A lone glutamate stands on a strand of this target among valines, a methionine and a phenylalanine, a fixed negative charge on a largely greasy surface. The target is an MBL fold metallo-hydrolase from Actinomycetota, and the binder is a nanobody that lays all three of its variable loops, CDR1 to CDR3, across that surface. Structures and outcomes alike are computed from modelled complexes, not measured, so whether any design here really binds is unknown. Residues are numbered sequentially along each chain, not by an antibody scheme.

Target sequence: MPDPDRRKRFEEMRNNNLFPAPRPTRRVEDAEVVTLARREWVSMHTPGHTADHLCLFDPAEGVLLSGDHVLPTITPHISGIGTAEDPLAEFFASLDRMTELEGVTIVLPAHGHPFTDVAGRAKAIRRHHEERLDKLRDASREIGGFATVGELSKHLFSPRSWGPMADSETYAHLEHLRLLGGAERRSEDGKLLYEVG

Starting nanobody: DVQLVESGGGLVQPGGSLRLSCAASGDISLFNFMGWYRQAPGKQRELVATILRDGRLNYADSVKGRFTISRDNAKNTVYLQMNSLRPEDTAVYYCNAFRMRGGFKSSNYWGQGTLVTVSS

Backbone model:
Amino acid sequence: MPDPDRRKRFEEMRNNNLFPAPRPTRRVEDAEVVTLARREWVSMHTPGHTADHLCLFDPAEGVLLSGDHVLPTITPHISGIGTAEDPLAEFFASLDRMTELEGVTIVLPAHGHPFTDVAGRAKAIRRHHEERLDKLRDASREIGGFATVGELSKHLFSPRSWGPMADSETYAHLEHLRLLGGAERRSEDGKLLYEVG
Amino acid sequence: DVQLVESGGGLVQPGGSLRLSCAASGDISLFNFMGWYRQAPGKQRELVATILRDGRLNYADSVKGRFTISRDNAKNTVYLQMNSLRPEDTAVYYCNAFRMRGGFKSSNYWGQGTLVTVSS
Repeated sequence: MPDPDRRKRFEEMRNNNLFPAPRPTRRVEDAEVVTLARREWVSMHTPGHTADHLCLFDPAEGVLLSGDHVLPTITPHISGIGTAEDPLAEFFASLDRMTELEGVTIVLPAHGHPFTDVAGRAKAIRRHHEERLDKLRDASREIGGFATVGELSKHLFSPRSWGPMADSETYAHLEHLRLLGGAERRSEDGKLLYEVG
Repeated sequence: DVQLVESGGGLVQPGGSLRLSCAASGDISLFNFMGWYRQAPGKQRELVATILRDGRLNYADSVKGRFTISRDNAKNTVYLQMNSLRPEDTAVYYCNAFRMRGGFKSSNYWGQGTLVTVSS
């Protein structure tokens, strides 16, 4: 674990825009090396939050710019309205791959404080989403039939979070379950309805 | 596993030259990059020069025009030619090589370092 002076130094550099931020400006091949800010950054494709999301890794110092893939305290939003068929499955695969990465000494996320245990945090984020899948199974069982995305979303999110973003993420979880054979989908009056089994 | 062995360090007067070599025990054409870093007493390790798999070269501003990185794939060796040396170049020079092997599995190798002293 880096000492507090090292963490503070990296926070100051990040806050002063001295490190490149991961961003989807063009398709960069996995493991392509980008030389910026006097460092060699290895690009790592991590789809999920967005289809083009990437992280940047400096193996010389063990610095990982994780963007919105792995965040220290919150989980990134996974939208169901993008181009990916199963963005949650892509996100899970990206999280699992992150546990393979060795030599990370500090993670600089797009949001929140720097942290060090990228593998542990990736596993925690995956567990959080698996718990959401279980909540959908329980909610569907309580309802005892097909329900709209909006109805199911209210079982996953607190009232202050209800709305299009919550519905979009709920849709992504329901489609993930359907594609695995764990939910049925029906269309009625222009609305999608699900029964999770 | 790959080992990196640096050689060519020593004591030199300002304005002099040294050539560092980094011999690898494996096929260097497989690495995403190889390069040289240096660490002066009391300072953070810093990038000096790198050579990428595709042949691109990168240099720290402080060494541009004075240092040249090159490689010989047949000998699995990377070189750093250091000309017009200054007291500020005094440091331990480390060879580094990095390879991503698939997924996010990777190998990152460091040599033991070779000391360069530029006496004023």

The glutamate is the target's Glu40. In the starting model, binder Thr50 in CDR2 hydrogen-bonds to it, and Phe33 in CDR1 rests on it as well as on Val33 and Pro59. Nearby, CDR2's Leu52 covers Val33 and Asn58 bonds to Thr35. CDR3 supplies most of the aromatic surface: Phe98 sits over Val42, Phe57 and Pro59, while Phe104 reaches Met44, Thr46, Arg97, Met98 and Leu101. At the edge, framework Asp61 forms a salt bridge with Arg38. This design is the first parent, and each round modifies the best design so far.

The first round makes one replacement in CDR3, phenylalanine 104 to aspartate. The phenylalanine lies among Met44, Met98 and their neighbours, and its backbone hydrogen-bonds to Glu100. The replacement is predicted to be strongly deleterious, and the parent stands. The model no longer places the new side chain with any confidence. A likely reason is that a small, charged group is a poor substitute for an aromatic ring beside two methionines.

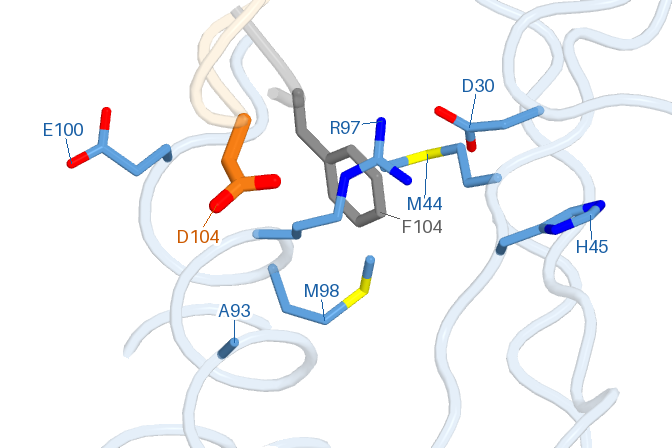
Phenylalanine 104 to aspartate, with the old side chain in gray, the new one in orange and target residues including Met44, Arg97, Met98 and Glu100 in blue. Only one of the repeated predictions is pictured each time, with dashes for its possible hydrogen bonds; the description keeps to bonds found in a majority of the models.

Next comes asparagine 108 to threonine, near the end of CDR3. The asparagine side chain hydrogen-bonds to the backbone of the target's Pro59 and rests against that proline. This replacement is predicted to be neutral, and the parent is kept. Threonine only grazes Pro59, and two contacts with Ala31, from Asn32 and Met100, also disappear. The even result suggests that none of these contacts counts for much in the prediction.

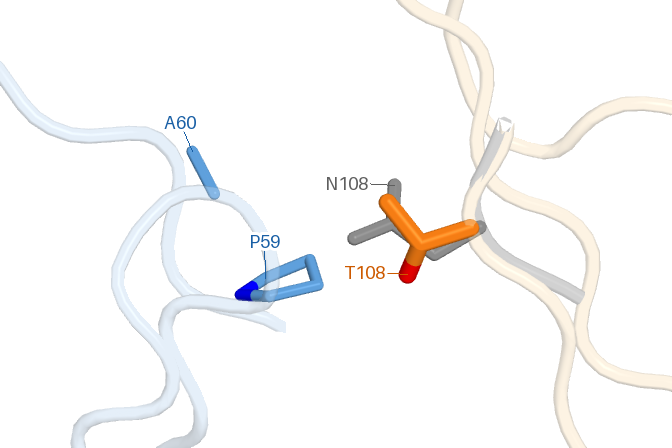
Asparagine 108 to threonine, beside the target's Pro59 and Ala60.

The third round turns to CDR2 with asparagine 58 to serine. The asparagine hydrogen-bonds to Thr35 and lies against it. In silico, the variant underperforms the parent, which remains in place. Serine makes only slight contact with Thr35 and Glu40, and Arg56 loses its hydrogen bond to the backbone of Val33. Serine is polar too but shorter, so reduced reach is a plausible cause.

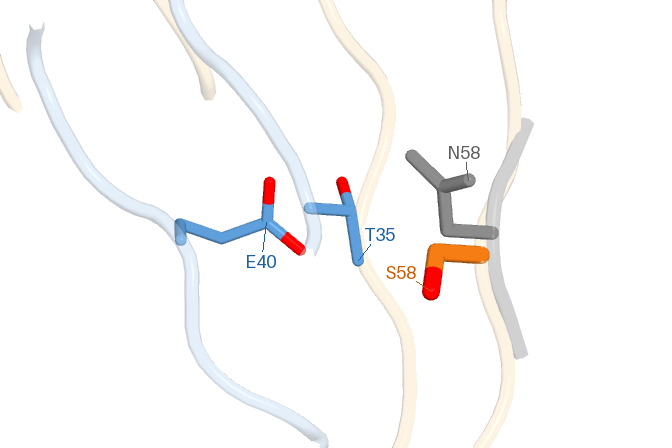
Asparagine 58 to serine, facing the target's Thr35 and Glu40.

Glycine 103, in CDR3 just before Phe104, has no side chain and makes only light contact with Arg97 and Glu100. Round four is glycine 103 to glutamate. It is computed to be highly unfavorable, so the parent does not change. The residue has no dependable position in the model, leaving no contacts to explain the result. An acid near Arg97 might look promising on charge alone, but here that is not enough.

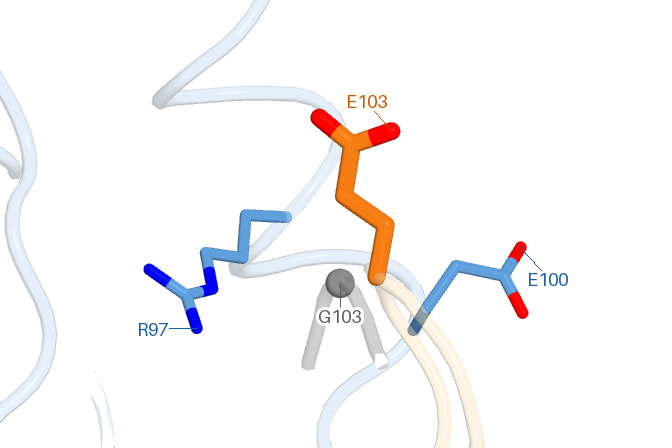
Glycine 103 to glutamate, near the target's Arg97 and Glu100.

The fifth round returns to position 104 with phenylalanine 104 to glycine, removing the whole ring that touches Met44, Thr46, Arg97, Met98 and Leu101. The variant underperforms by a wide margin in silico and is set aside. Its placement at the site is again uncertain. Glycine brings no charge, so the loss of nonpolar surface is probably damaging in itself.

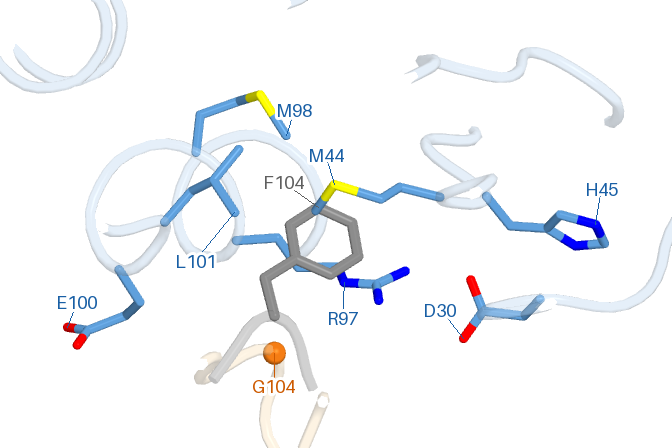
Phenylalanine 104 to glycine, among target residues including Met44, Arg97, Met98 and Leu101.

Round six combines three replacements: threonine 50 to lysine, phenylalanine 104 to leucine and asparagine 108 to tyrosine. In the parent, these residues engage Glu40, the Met44 and Met98 region, and Pro59, respectively. Together they are predicted to be strongly deleterious, and none is carried forward. No reliable arrangement emerges for any of the three. Leucine is greasy but not aromatic, yet the combination cannot show whether it, the lysine or the tyrosine is responsible.

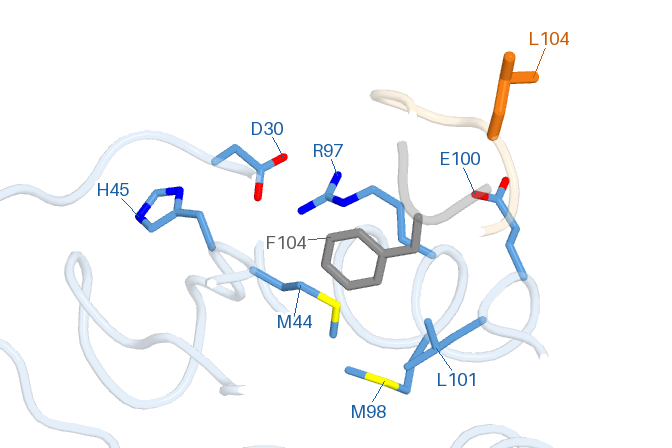
Phenylalanine 104 to leucine, the variant laid onto the earlier design's pose, near target residues including Met44, Arg97, Met98 and Leu101.

The seventh round tries a smaller change at the glycine: glycine 103 to alanine, again beside Arg97 and Glu100. This too is computed to be highly unfavorable, and the parent stays. The modelled interface is once more too uncertain to interpret. Alanine adds only a methyl group, and the contacts do not explain so large a penalty.

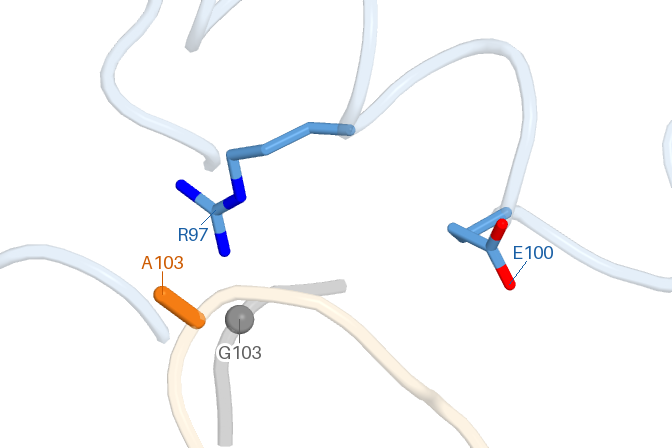
Glycine 103 to alanine, near the target's Arg97 and Glu100.

Round eight makes three replacements: leucine 30 to lysine in CDR1, leucine 52 to lysine in CDR2 and arginine 99 to glutamine in CDR3. Of the old residues, only Leu52 touches the target, lying on Val33. The trio outperforms the parent in silico and becomes the new parent. Lys52 still covers Val33 while adding a hydrogen bond to Thr35 and a salt bridge with Glu40; positions 30 and 99 remain without lasting contacts. Asn58 loses its bond to Thr35, and Asp61 its salt bridge with Arg38. The match of opposite charges at Glu40 is the likeliest source of the gain, though the replacements are not separated.

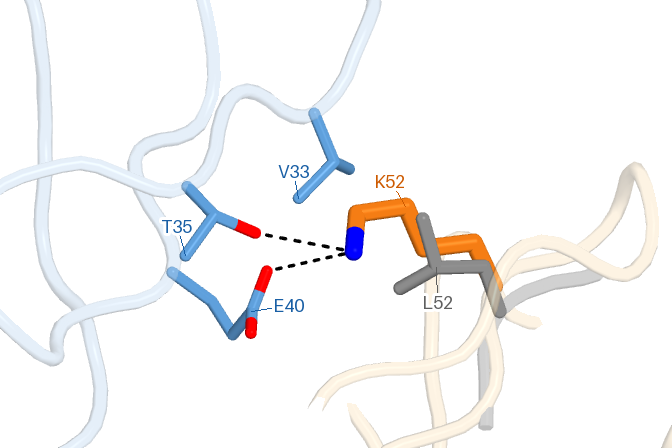
Leucine 52 to lysine, beside the target's Val33, Thr35 and Glu40.

Three CDR3 replacements form round nine: phenylalanine 98 to alanine, glycine 103 to valine and serine 106 to aspartate. Phe98 covers Val42, Phe57 and Pro59, Gly103 lies near Arg97 and Glu100, and Ser106 lightly meets Leu101 and Glu102. The set is predicted to be strongly deleterious, and the parent holds. The model gives none of the new residues a trustworthy position. Alanine removes a large aromatic surface, and aspartate brings a negative charge towards Glu102; either could contribute, but the blame cannot be divided.

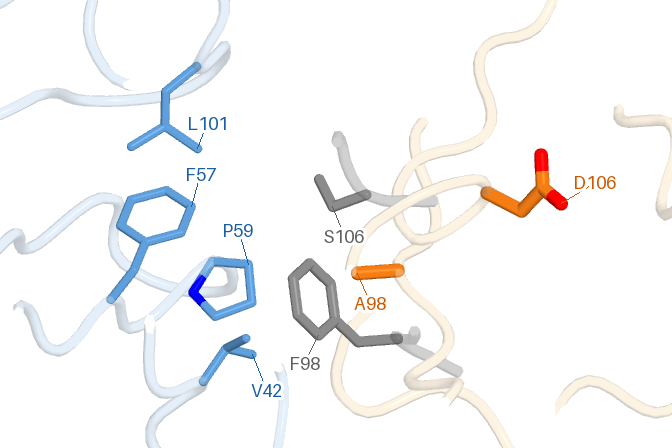
Phenylalanine 98 to alanine and serine 106 to aspartate, near the target's Val42, Phe57, Pro59 and Leu101.

Round ten isolates position 106 with serine 106 to asparagine. The serine has only light contact with Leu101 and Glu102. The replacement is predicted to be beneficial, and Asn106 enters the parent. Its side chain now hydrogen-bonds to the backbone of Glu102. Asparagine is longer than serine and uncharged, which probably lets it gain this bond without setting one acid against another.

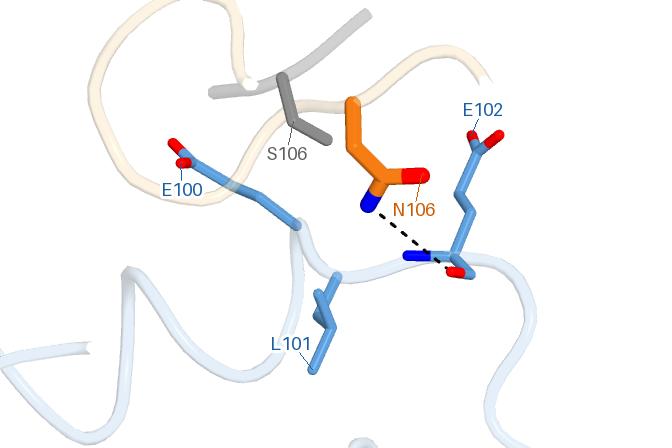
Serine 106 to asparagine, beside the target's Glu100, Leu101 and Glu102.

Round eleven takes threonine 50 to leucine, phenylalanine 104 to tryptophan and asparagine 108 to valine. The old residues bond to Glu40, fill the Met44 and Met98 region, and bond to the backbone of Pro59. The triple variant underperforms heavily in silico, leaving the parent as it was. Leu50 still lies on Glu40 but cannot hydrogen-bond to it. Trp104 keeps Met44, Arg97 and the backbone bond to Glu100, yet leaves Thr46, Met98 and Leu101. Val108 touches Pro59 without the former bond. Tryptophan's extra bulk may suit the site poorly, but its share of the loss is unresolved.

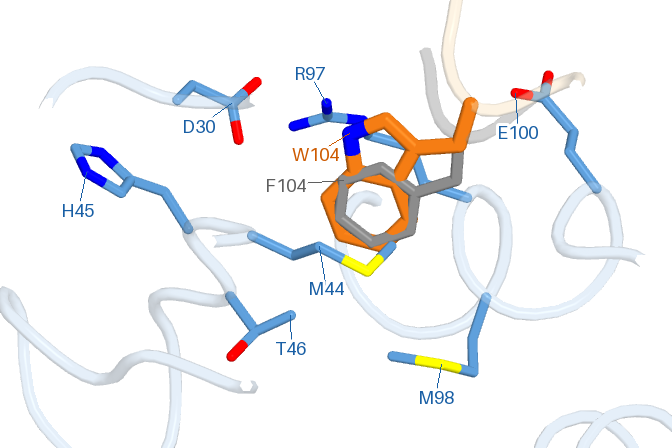
Phenylalanine 104 to tryptophan, among target residues including Met44, Thr46, Arg97 and Met98.

A single replacement follows in round twelve, threonine 50 to valine, at the residue that both bonds to Glu40 and rests on it. It is computed to be unfavorable, and threonine is retained. Valine still lies against Glu40 but the hydrogen bond is gone, and Phe33 also loses its contact with that residue. Since valine is close to threonine in size but lacks the hydroxyl, the missing bond is the likely cause.

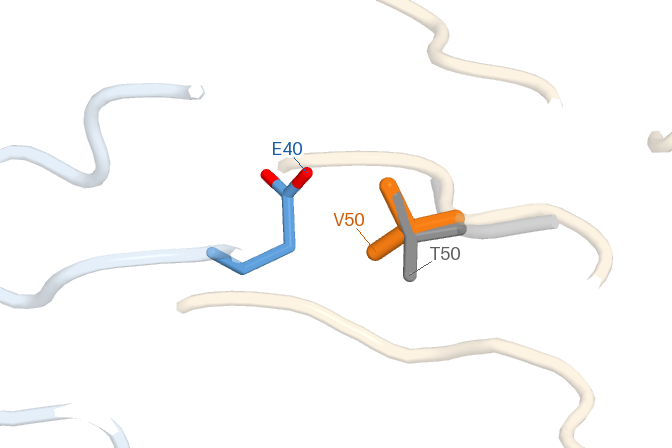
Threonine 50 to valine, against the target's Glu40.

Round thirteen combines lysine 30 to serine, phenylalanine 33 to leucine and glycine 103 to aspartate. Lys30 has no lasting target contact, Phe33 spans Val33, Glu40 and Pro59, and Gly103 only skims Arg97 and Glu100. The trio is predicted to be beneficial and becomes the parent. Leu33 keeps Val33 and Glu40 but gives up Pro59, and Asp103 rests against Arg97. The Asp61 salt bridge with Arg38 returns and Met100 reaches Val42, whereas Phe104 loses its backbone bond to Glu100 and its contact with Leu101. Opposite charges at Asp103 and Arg97 may help, but the failure of glutamate there shows that charge is not the whole story.

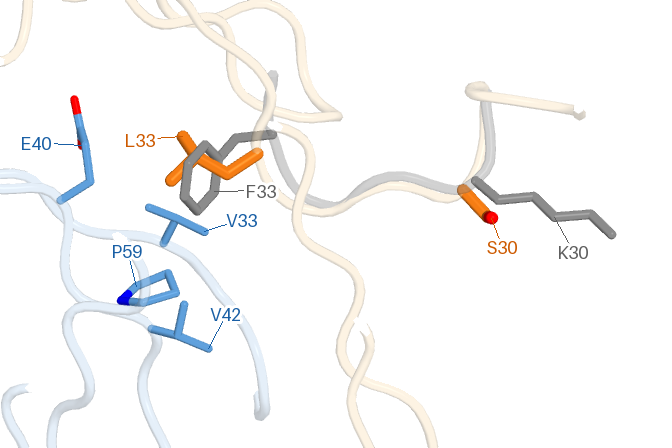
Phenylalanine 33 to leucine and lysine 30 to serine, near the target's Val33, Glu40, Val42 and Pro59.

In round fourteen the replacements are leucine 33 to arginine, phenylalanine 98 to tryptophan and methionine 100 to alanine. Leu33 lies on Val33 and Glu40, Phe98 on Val42, Phe57 and Pro59, and Met100 on Ala31, Val42 and Met44. The combination is computed to be highly unfavorable, and the parent is unchanged. No secure position is found for any of them. Trimming methionine to alanine removes nonpolar surface, a plausible part of a loss that cannot be apportioned.

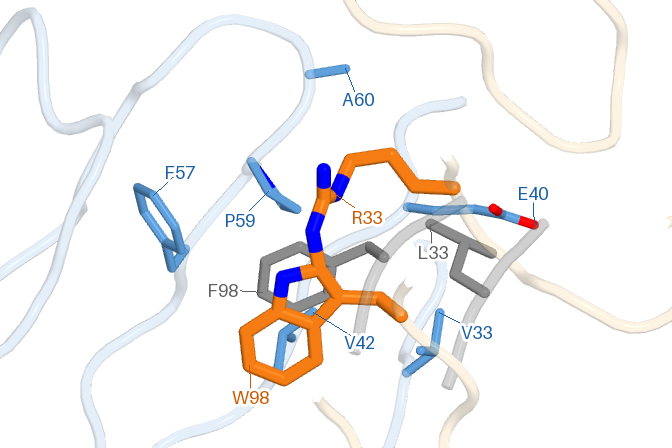
Phenylalanine 98 to tryptophan and leucine 33 to arginine, near target residues including Val33, Glu40, Val42 and Phe57.

Round fifteen changes CDR2 at three places: threonine 50 to alanine, lysine 52 to glycine and asparagine 58 to serine. Thr50 and Asn58 hydrogen-bond to Glu40, while Lys52 forms its salt bridge there, bonds to Thr35 and covers Val33. The variant is predicted to be strongly deleterious and is not adopted. Ala50 and Gly52 keep only faint contacts, although Ser58 still bonds to Glu40. Losing the lysine's charge and the threonine's hydroxyl together probably leaves Glu40 poorly satisfied.

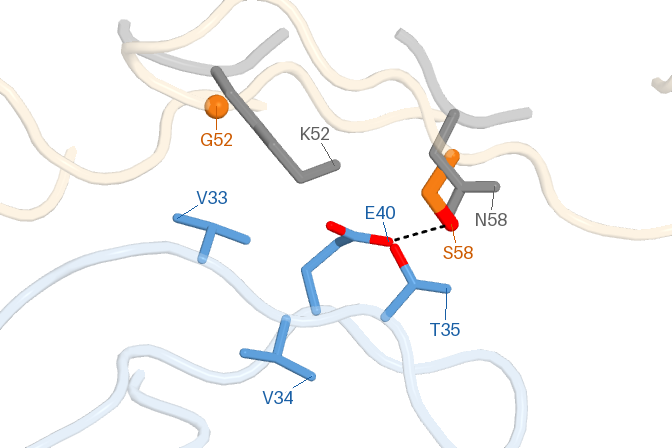
Lysine 52 to glycine and asparagine 58 to serine, beside the target's Val33, Val34, Thr35 and Glu40.

The best design overall is therefore the parent established in round thirteen, predicted to be far better than the starting nanobody.

Final nanobody: DVQLVESGGGLVQPGGSLRLSCAASGDISSFNLMGWYRQAPGKQRELVATIKRDGRLNYADSVKGRFTISRDNAKNTVYLQMNSLRPEDTAVYYCNAFQMRGDFKNSNYWGQGTLVTVSS

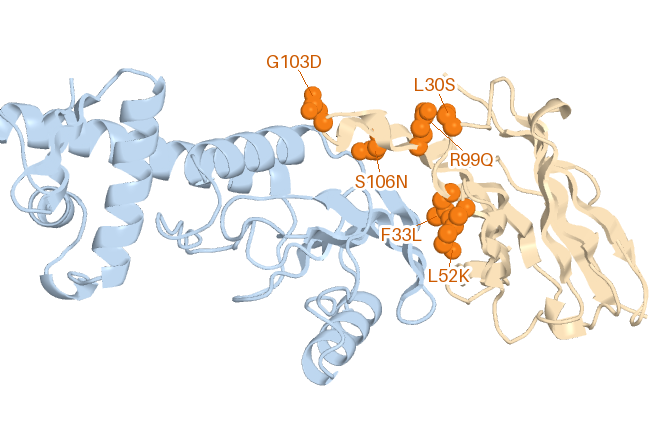
The whole final complex, with the target in pale blue, the binder in pale orange and the side chains that differ from the start as orange spheres.

What the predictions favor on this target is a polar grip on Glu40 set within broad nonpolar cover. At binder position 50, a small side chain with a hydroxyl is preferred: valine alone costs the hydrogen bond and ranks lower, and lysine, leucine and alanine all appear in failing combinations. At position 52, a long, positively charged side chain suits Glu40 and Thr35, though its benefit was never isolated. Asparagine is favored over serine at 58, at least in the original setting.

Position 104 calls for phenylalanine. Aspartate and glycine each fail alone, and leucine and tryptophan fail in company. Phe98 and Met100 likewise offer nonpolar cover to the strands, but they were changed only within groups, so their individual weight is uncertain. At 33, leucine can serve in place of phenylalanine, while arginine appears only in a failing set.

Along the edge, asparagine at 106 is the clearest single gain, reaching the backbone of Glu102; an acid there is best avoided, though it was tried only in a group. Position 103 demands caution: glutamate and alanine each fail alone, valine fails in a group, and aspartate succeeds only alongside other changes. Position 108 is more forgiving, since threonine is neutral there, but tyrosine and valine remain unproven. The choices at 30 and 99 touch nothing lasting, so the contacts offer no guidance on them.